Side-chain swaps in a nanobody against a HemN C-terminal domain-containing protein

The target was a HemN C-terminal domain-containing protein from Vibrio, possibly just one domain of it. Its site was mostly helical, with hydrophobic side chains lying among acidic and polar ones.

Target sequence: MQSNLCLQLHSSLHMDSLTLLRYLTLQPMGICHFAEIQSSITDYLSHPIDKVLNTLQSSDCIHLKENRIALTDFGLDFVEMNNYT

The binder was a 123-residue nanobody, numbered here sequentially along its chain.

Starting sequence: QVQLVETGGGLVQAGGSLRLSCVASGGTFSEYIMGWFRQAPGKERDFVAGISPSGDRTYYQDSVKGRFTISRDNAKNTVYLQMNSLKPEDTAVYYCKAVWLTDPRRRRYASVWGRGTLVTVSS

The predicted pose of the binder on its target:
């Protein structure tokens, strides 16, 4: 498993965005709490989580309301576009 | 069977522009999520830009934002990539990709790649 330092040095905002979206695809109904995201994936991002979330919200890949983050249909489409299978 | 054919690649000086086209045949183009990817020698294939089936949503790799524009013409079964302010690091084989739902209930997708078109940006 590659170290978090290596991932931080080489991850683009695009890659960080995919990391967060892929995490959401594994959550029930594509929804999770802010606190869960911070504890679960922050160490795998090269950019501040607020910047990643703002980028995804402005692209309509997620919705933010209350303390929850929800994957949109467009967010799912973006993940599938970037699935190289 | 869905097939994709890219055209418009070539040699251009840094600062120049190129417009790539990708024509789809087979299937129902207006249902496809379309994207452009690129692969430089010795590197992994990287996402460049994507566009929703209706064309109302787009997303771009950070390194190309403001320089590249993805668009589509569903009447012509074509997606475009307008590339402006080209840099030597944009040199790559550019591929288009189509993604579509085959089973909306189970959210299952299929995809197909084009053959690629070479873009070379000289300094």

All structures were computed, and every statement about binding is a prediction drawn from a modeled interface, not a measurement. At the start, the binder's framework and its three loops, CDR1 to CDR3, covered the target's Phe74, Phe78 and Met81, while two binder arginines paired with target aspartates. Each step altered the working design, meaning the best so far, and was compared with it.

The first step put isoleucine in place of Val99, a CDR3 residue resting on the target's Met81. Predicted affinity fell sharply. The complex could no longer be modeled reliably, and the contacts did not explain why one extra carbon cost so much in this setting.

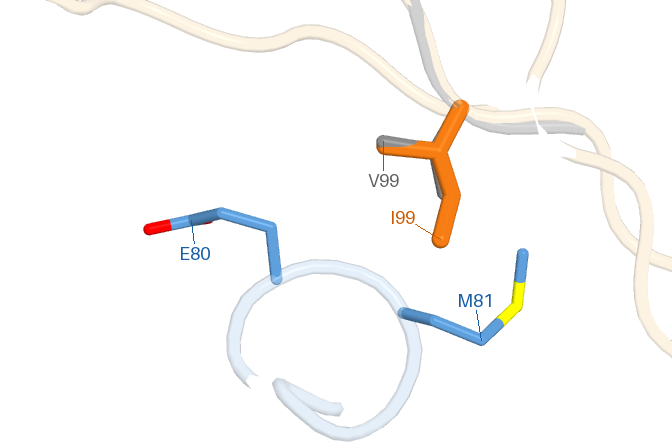
Isoleucine for Val99 near target Glu80 and Met81, overlaid on the earlier pose, with the old side chain gray, the new one orange and target residues blue. In every panel, a dashed line is a polar contact in that particular model; a bond that most other predictions lack is treated as absent in the text.

Next came alanine in place of Tyr109 in CDR3, which hydrogen-bonded to the target's Asp77 and lay against its Glu80. The result was a large fall in predicted affinity, with no dependable pose. Alanine has neither ring nor hydroxyl, so both interactions were presumably lost.

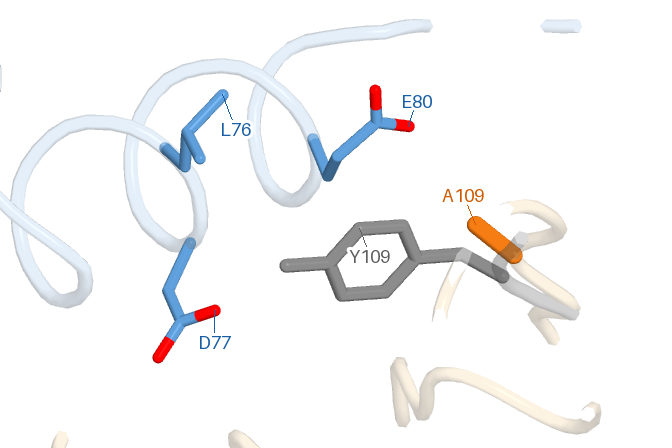
Alanine for Tyr109, overlaid on the earlier pose, with target Leu76, Asp77 and Glu80.

The third step combined lysine in place of Arg57 with valine in place of Lys97. In CDR2, Arg57 touched the target's Phe74 and formed a salt bridge with its Asp60. In CDR3, Lys97 lay along the target's Met81 and hydrogen-bonded to the backbone there and at Asn83. Predicted affinity fell steeply, and the binder's placement became uncertain. Neither swap was isolated, but valine was the likelier cause, since its side chain cannot donate hydrogen bonds.

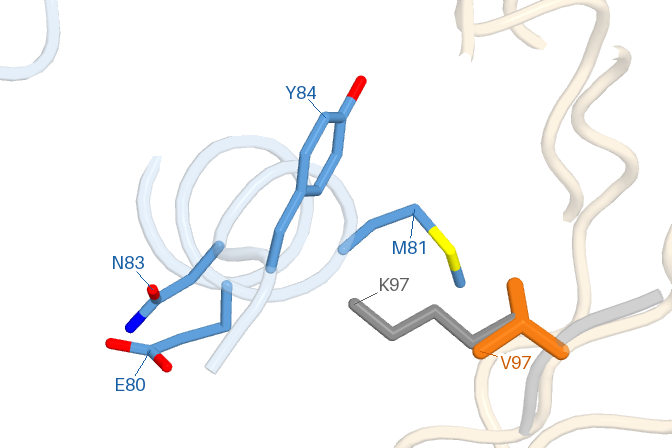
Valine for Lys97, overlaid on the earlier pose, with target Met81 and Asn83.

Aspartate was then tried in place of Tyr59, whose ring in CDR2 met the target's Phe74 and Phe78. Predicted affinity fell, and no convincing pose emerged. A short, charged side chain was probably a poor partner for two nonpolar rings.

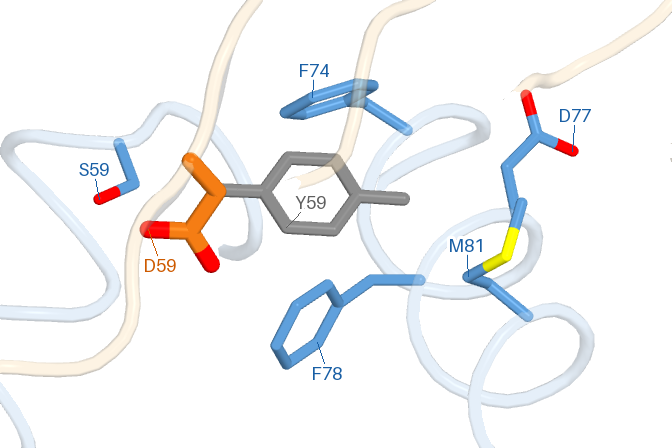
Aspartate for Tyr59, overlaid on the earlier pose, with target Phe74 and Phe78.

The fifth step put histidine in place of the same Tyr59, beside the same two phenylalanines. Predicted affinity rose greatly, and this became the working design. Histidine kept contact with both rings and also reached the target's Ser59, forming a hydrogen bond. Its compact ring apparently suited the spot, offering a flat face to the phenylalanines and a nitrogen to the serine hydroxyl.

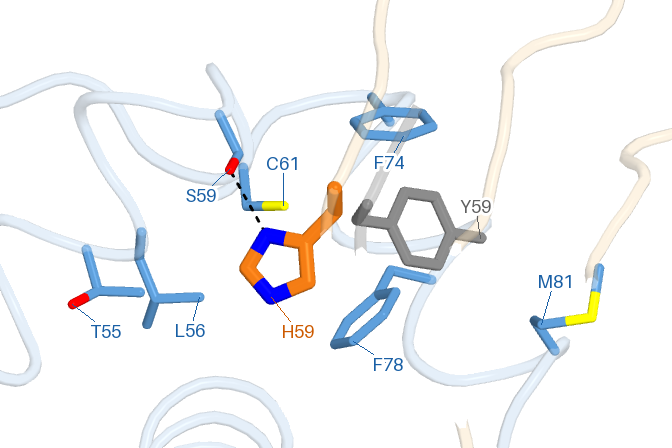
Histidine for Tyr59, with target Ser59, Phe74 and Phe78.

Methionine in place of Arg57 changed the residue that bridged to the target's Asp60 and leaned on its Phe74. A large fall in predicted affinity followed, and the modeled arrangement was unreliable. Methionine is long and flexible but uncharged, which suggested that the salt bridge mattered.

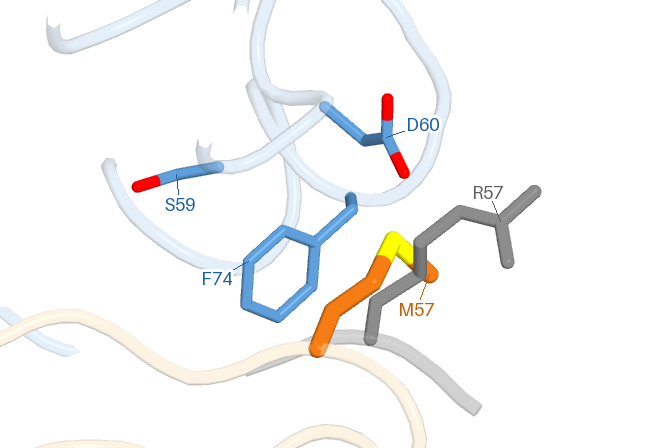
Methionine for Arg57, with target Asp60 and Phe74.

The seventh step paired tyrosine in place of Met34, a CDR1 residue that grazed the target's Met81, with methionine in place of Ser52, a CDR2 residue against the target's Phe74. Predicted affinity fell far, leaving no trustworthy pose. Both side chains were larger than before, and either might have crowded the interface or distorted its own loop.

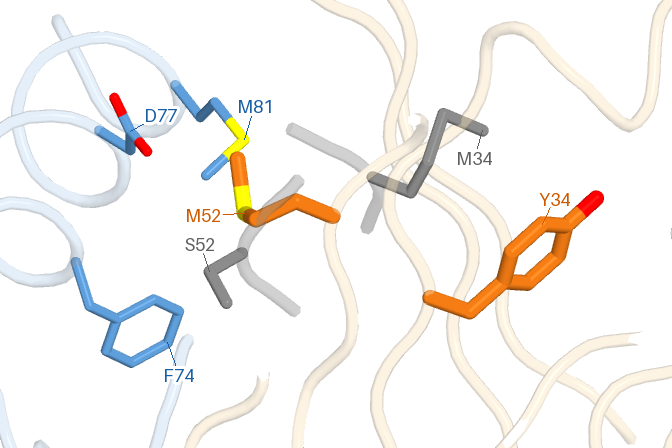
Tyrosine for Met34 and methionine for Ser52, with target Phe74 and Met81.

Lysine in place of Arg57 returned, now with alanine in place of Thr58. The arginine held the target's Asp60 and Phe74, while the threonine only brushed its Ser59 and Phe74. Predicted affinity rose, and both swaps were carried forward. Lysine kept the salt bridge and the packing, and alanine stayed at the fringe. Unchanged contacts left the gain unexplained, and neither swap could take the credit alone. Lysine's acceptability here did strengthen the case against valine in the third step.

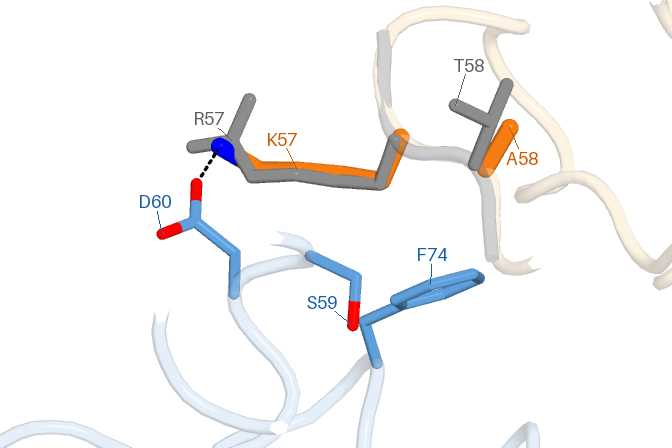
Lysine for Arg57 and alanine for Thr58, with target Ser59, Asp60 and Phe74.

The ninth step put tryptophan in place of His59, the partner of the target's Ser59, Phe74 and Phe78, and histidine in place of Ser111, which scarcely reached the target's Thr85. Predicted affinity fell heavily. Tryptophan kept both phenylalanines and added the target's Asp77 and Met81, but lost the serine. His111 stayed peripheral, and the binder's Val99 gained contact with the target's Glu80. Wider contact may not have repaid the lost hydrogen bond, although the second swap could also have contributed.

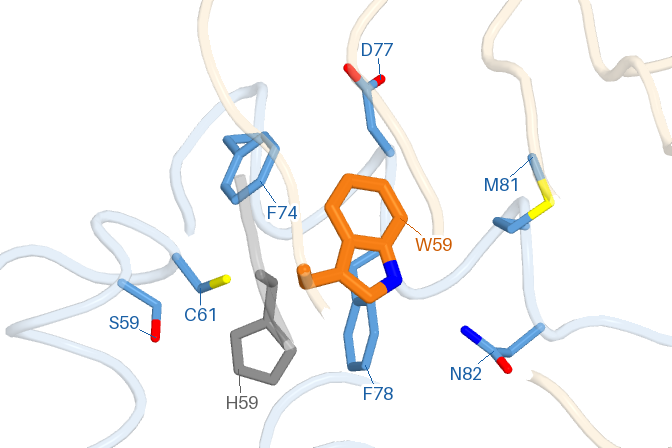
Tryptophan for His59, with target Ser59, Phe74, Asp77, Phe78 and Met81.

Serine in place of Ala58, at the margin of the target's Ser59 and Phe74, was combined with tryptophan in place of Lys97, which bonded to the target's backbone at Met81 and Asn83. There was a steep fall in predicted affinity, and the binder could not be placed with confidence. Tryptophan was the stronger suspect, because its rigid ring could hardly reproduce the bonds of a flexible amine.

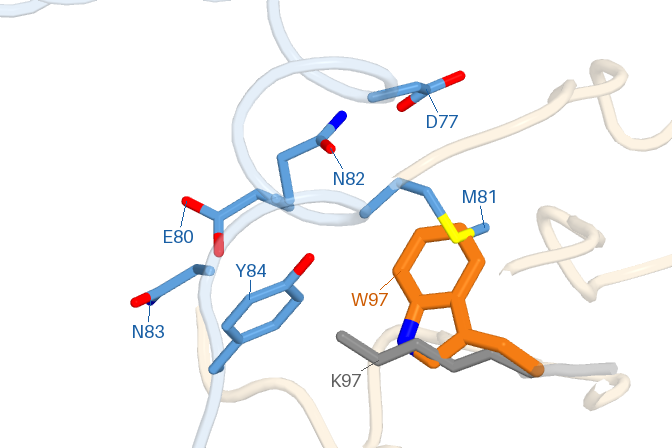
Tryptophan for Lys97, overlaid on the earlier pose, with target Met81 and Asn83.

The eleventh step made two CDR3 swaps: isoleucine in place of Tyr109, then resting on the target's Glu80, and valine in place of Ser111, just within reach of its Thr85. Predicted affinity fell sharply, and the pose was doubtful. As with alanine, losing the tyrosine offered a plausible reason, though valine's share was unknown.

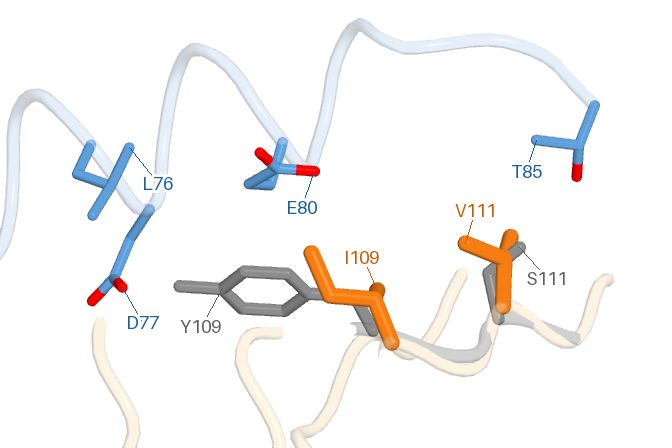
Isoleucine for Tyr109 and valine for Ser111, overlaid on the earlier pose, with target Asp77, Glu80 and Thr85.

Tyrosine in place of Lys97 altered only the residue bonded to the target's backbone at Met81 and Asn83. This swap brought a large fall in predicted affinity and no credible pose. The position seemed to need lysine's slender chain and charged tip, which can donate several hydrogen bonds to backbone carbonyls just beyond a helix.

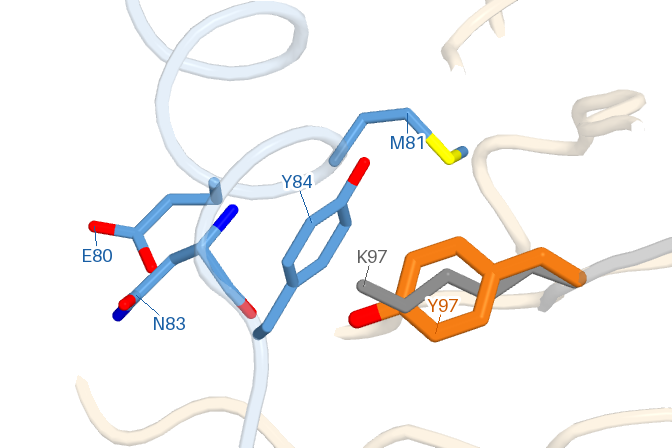
Tyrosine for Lys97, overlaid on the earlier pose, with target Met81 and Asn83.

The thirteenth step restored tyrosine in place of His59, which bonded to the target's Ser59 and touched its Phe74 and Phe78. Predicted affinity fell a long way. Tyrosine touched all three and the target's Cys61, but its hydrogen bond went to the target's Ser17. This single swap supported the inference that histidine's smaller ring and its bond to the target's Ser59 made the difference.

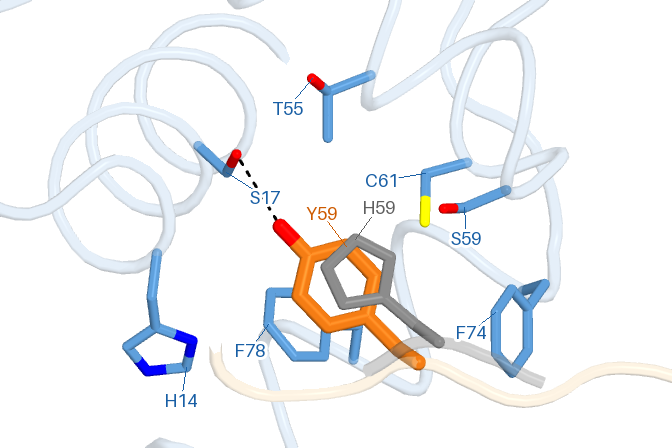
Tyrosine for His59, with target Ser17, Ser59, Phe74 and Phe78.

Histidine was then put in place of Ile33, a CDR1 residue lying on the target's Asp77 and Met81. Predicted affinity fell markedly, and the model gave no firm placement. A polar ring probably covered the methionine less well than a branched hydrocarbon did.

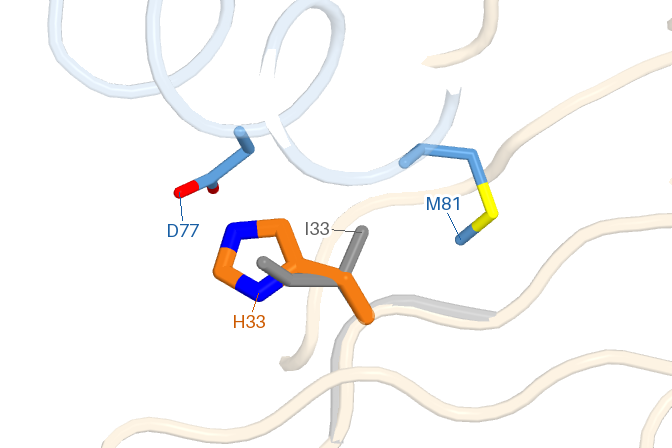
Histidine for Ile33, overlaid on the earlier pose, with target Asp77 and Met81.

The fifteenth step put threonine in place of Lys57, which touched the target's Phe74 and paired with its Asp60. Again the fall in predicted affinity was large. Threonine reached only the target's Ser59, on which the binder's His59 no longer packed. The binder's Gln61 and Asp62 gained hydrogen bonds to the target's Ser12 and Leu13 backbone, respectively. The binder appeared to have shifted, and those bonds evidently did not make up for the salt bridge.

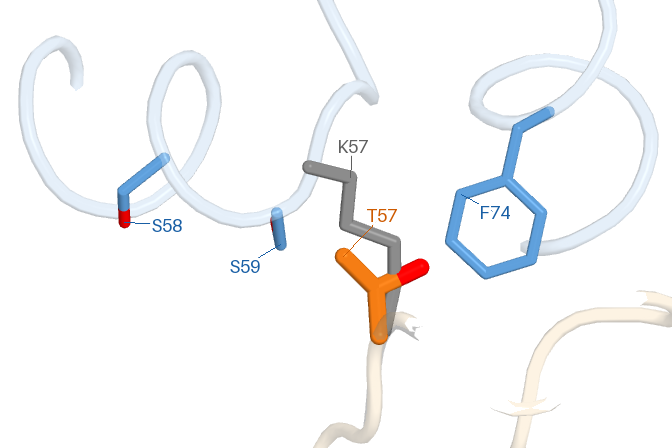
Threonine for Lys57, with the old binder overlaid on the new pose, near target Ser58, Ser59 and Phe74.

Aspartate in place of Ser52 came together with asparagine in place of Lys57. Both old residues touched the target's Phe74, and the lysine also bridged to its Asp60. Predicted affinity fell steeply, without a reliable pose. Removing a positive charge and adding a negative one likely suited this acidic surface poorly, though the two effects could not be separated.

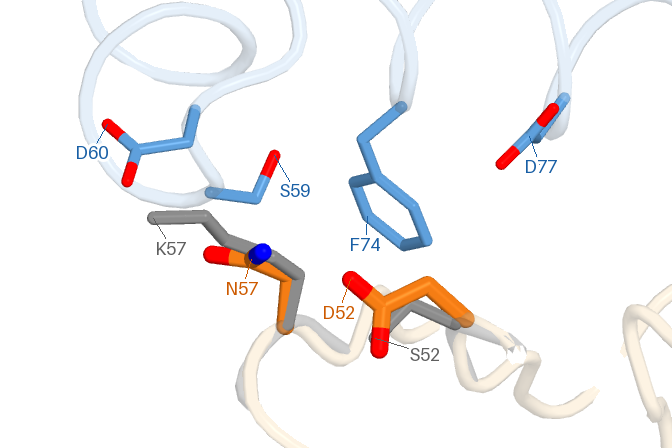
Aspartate for Ser52 and asparagine for Lys57, overlaid on the earlier pose, with target Asp60, Phe74 and Asp77.

The seventeenth step joined arginine in place of Pro53, a CDR2 residue that skimmed the target's Asp77, with isoleucine in place of Val99, which sat on the target's Met81. Predicted affinity rose, and both swaps entered the working design. Isoleucine covered the target's Glu80 as well as Met81, while arginine made no lasting contact. The binder's Tyr109 gained packing on the target's Asp77, and its His59 lost touch with the target's Phe74. Broader packing or added positive charge may have helped. Since the same isoleucine had fared badly in the first step, its effect apparently depended on the surrounding sequence.

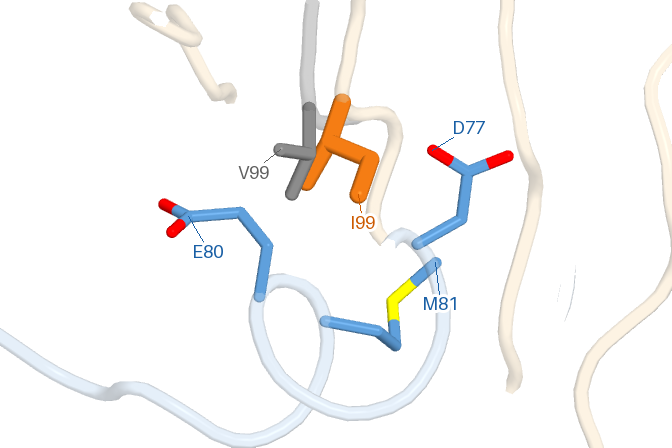
Isoleucine for Val99, with target Asp77, Glu80 and Met81.

Two CDR2 swaps followed: serine in place of Gly50, which hardly met the target's Phe74, and aspartate in place of Ser52, which pressed against it. Predicted affinity fell. Ser50 touched the target's Met81, Asp52 kept the phenylalanine contact, and the binder's Arg53 formed a salt bridge with the target's Asp77. However, the binder's His59 lost both its packing and its hydrogen bond with the target's Ser59, which may have outweighed those gains.

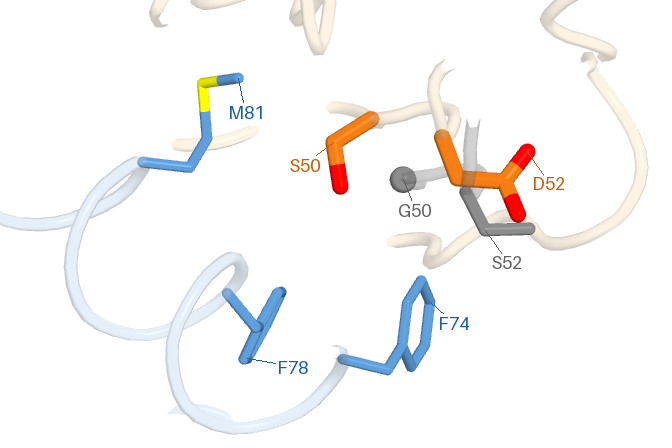
Serine for Gly50 and aspartate for Ser52, with target Phe74, Phe78 and Met81.

The nineteenth step put serine in place of Gly35, a CDR1 residue barely in range of the target's Met81, and tyrosine in place of Arg107, a CDR3 residue then lying on the target's Leu76. Predicted affinity fell greatly, and the complex had no well-supported pose. Serine may have crowded the methionine, or the loss of positive charge near target aspartates may have hurt.

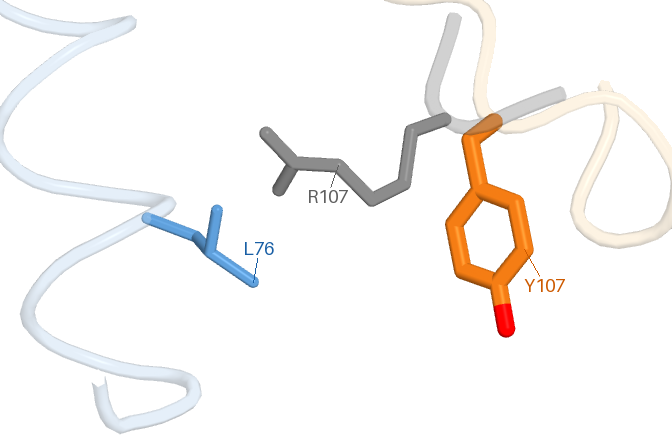
Tyrosine for Arg107, overlaid on the earlier pose, with target Leu76.

The best design overall was the one from the seventeenth step, carrying Arg53, Lys57, Ala58, His59 and Ile99. Its predicted affinity was far above that of the start, and its interface was modeled with confidence.

Final sequence: QVQLVETGGGLVQAGGSLRLSCVASGGTFSEYIMGWFRQAPGKERDFVAGISRSGDKAHYQDSVKGRFTISRDNAKNTVYLQMNSLKPEDTAVYYCKAIWLTDPRRRRYASVWGRGTLVTVSS

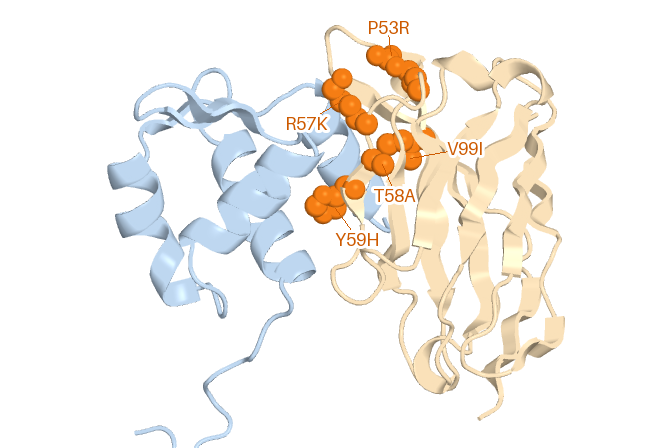
The whole final complex, with the target pale blue, the binder pale orange and the side chains that differ from the start as orange spheres.

Taken together, the predictions favored nonpolar cover over the target's Phe74, Phe78 and Met81, surrounded by well-placed polar groups. They favored histidine at binder position 59, between the target's Ser59 and Phe78; a long, positive side chain at 57 for the target's Asp60; lysine at 97 for the target's backbone at Met81 and Asn83; and tyrosine at 109 for the target's Asp77 and Glu80. The binder's Ile33 and a branched hydrophobic residue at 99 covered the target's Met81, with isoleucine at 99 favored only alongside the other retained swaps. The binder's framework residues Phe37, Arg45, Phe47, Gln61 and Asp62 completed the interface but were never varied.

The predictions disfavored neutral residues at binder position 57, replacement of Lys97 or Tyr109, histidine at 33, and aspartate or larger rings at 59. Enlarging the binder's Gly35, Gly50 or Ser52, or replacing its Arg107, also fared poorly, though only in paired swaps. New contacts generally did not raise predicted affinity when they came at the cost of the hydrogen bond to the target's Ser59 or the salt bridge to its Asp60.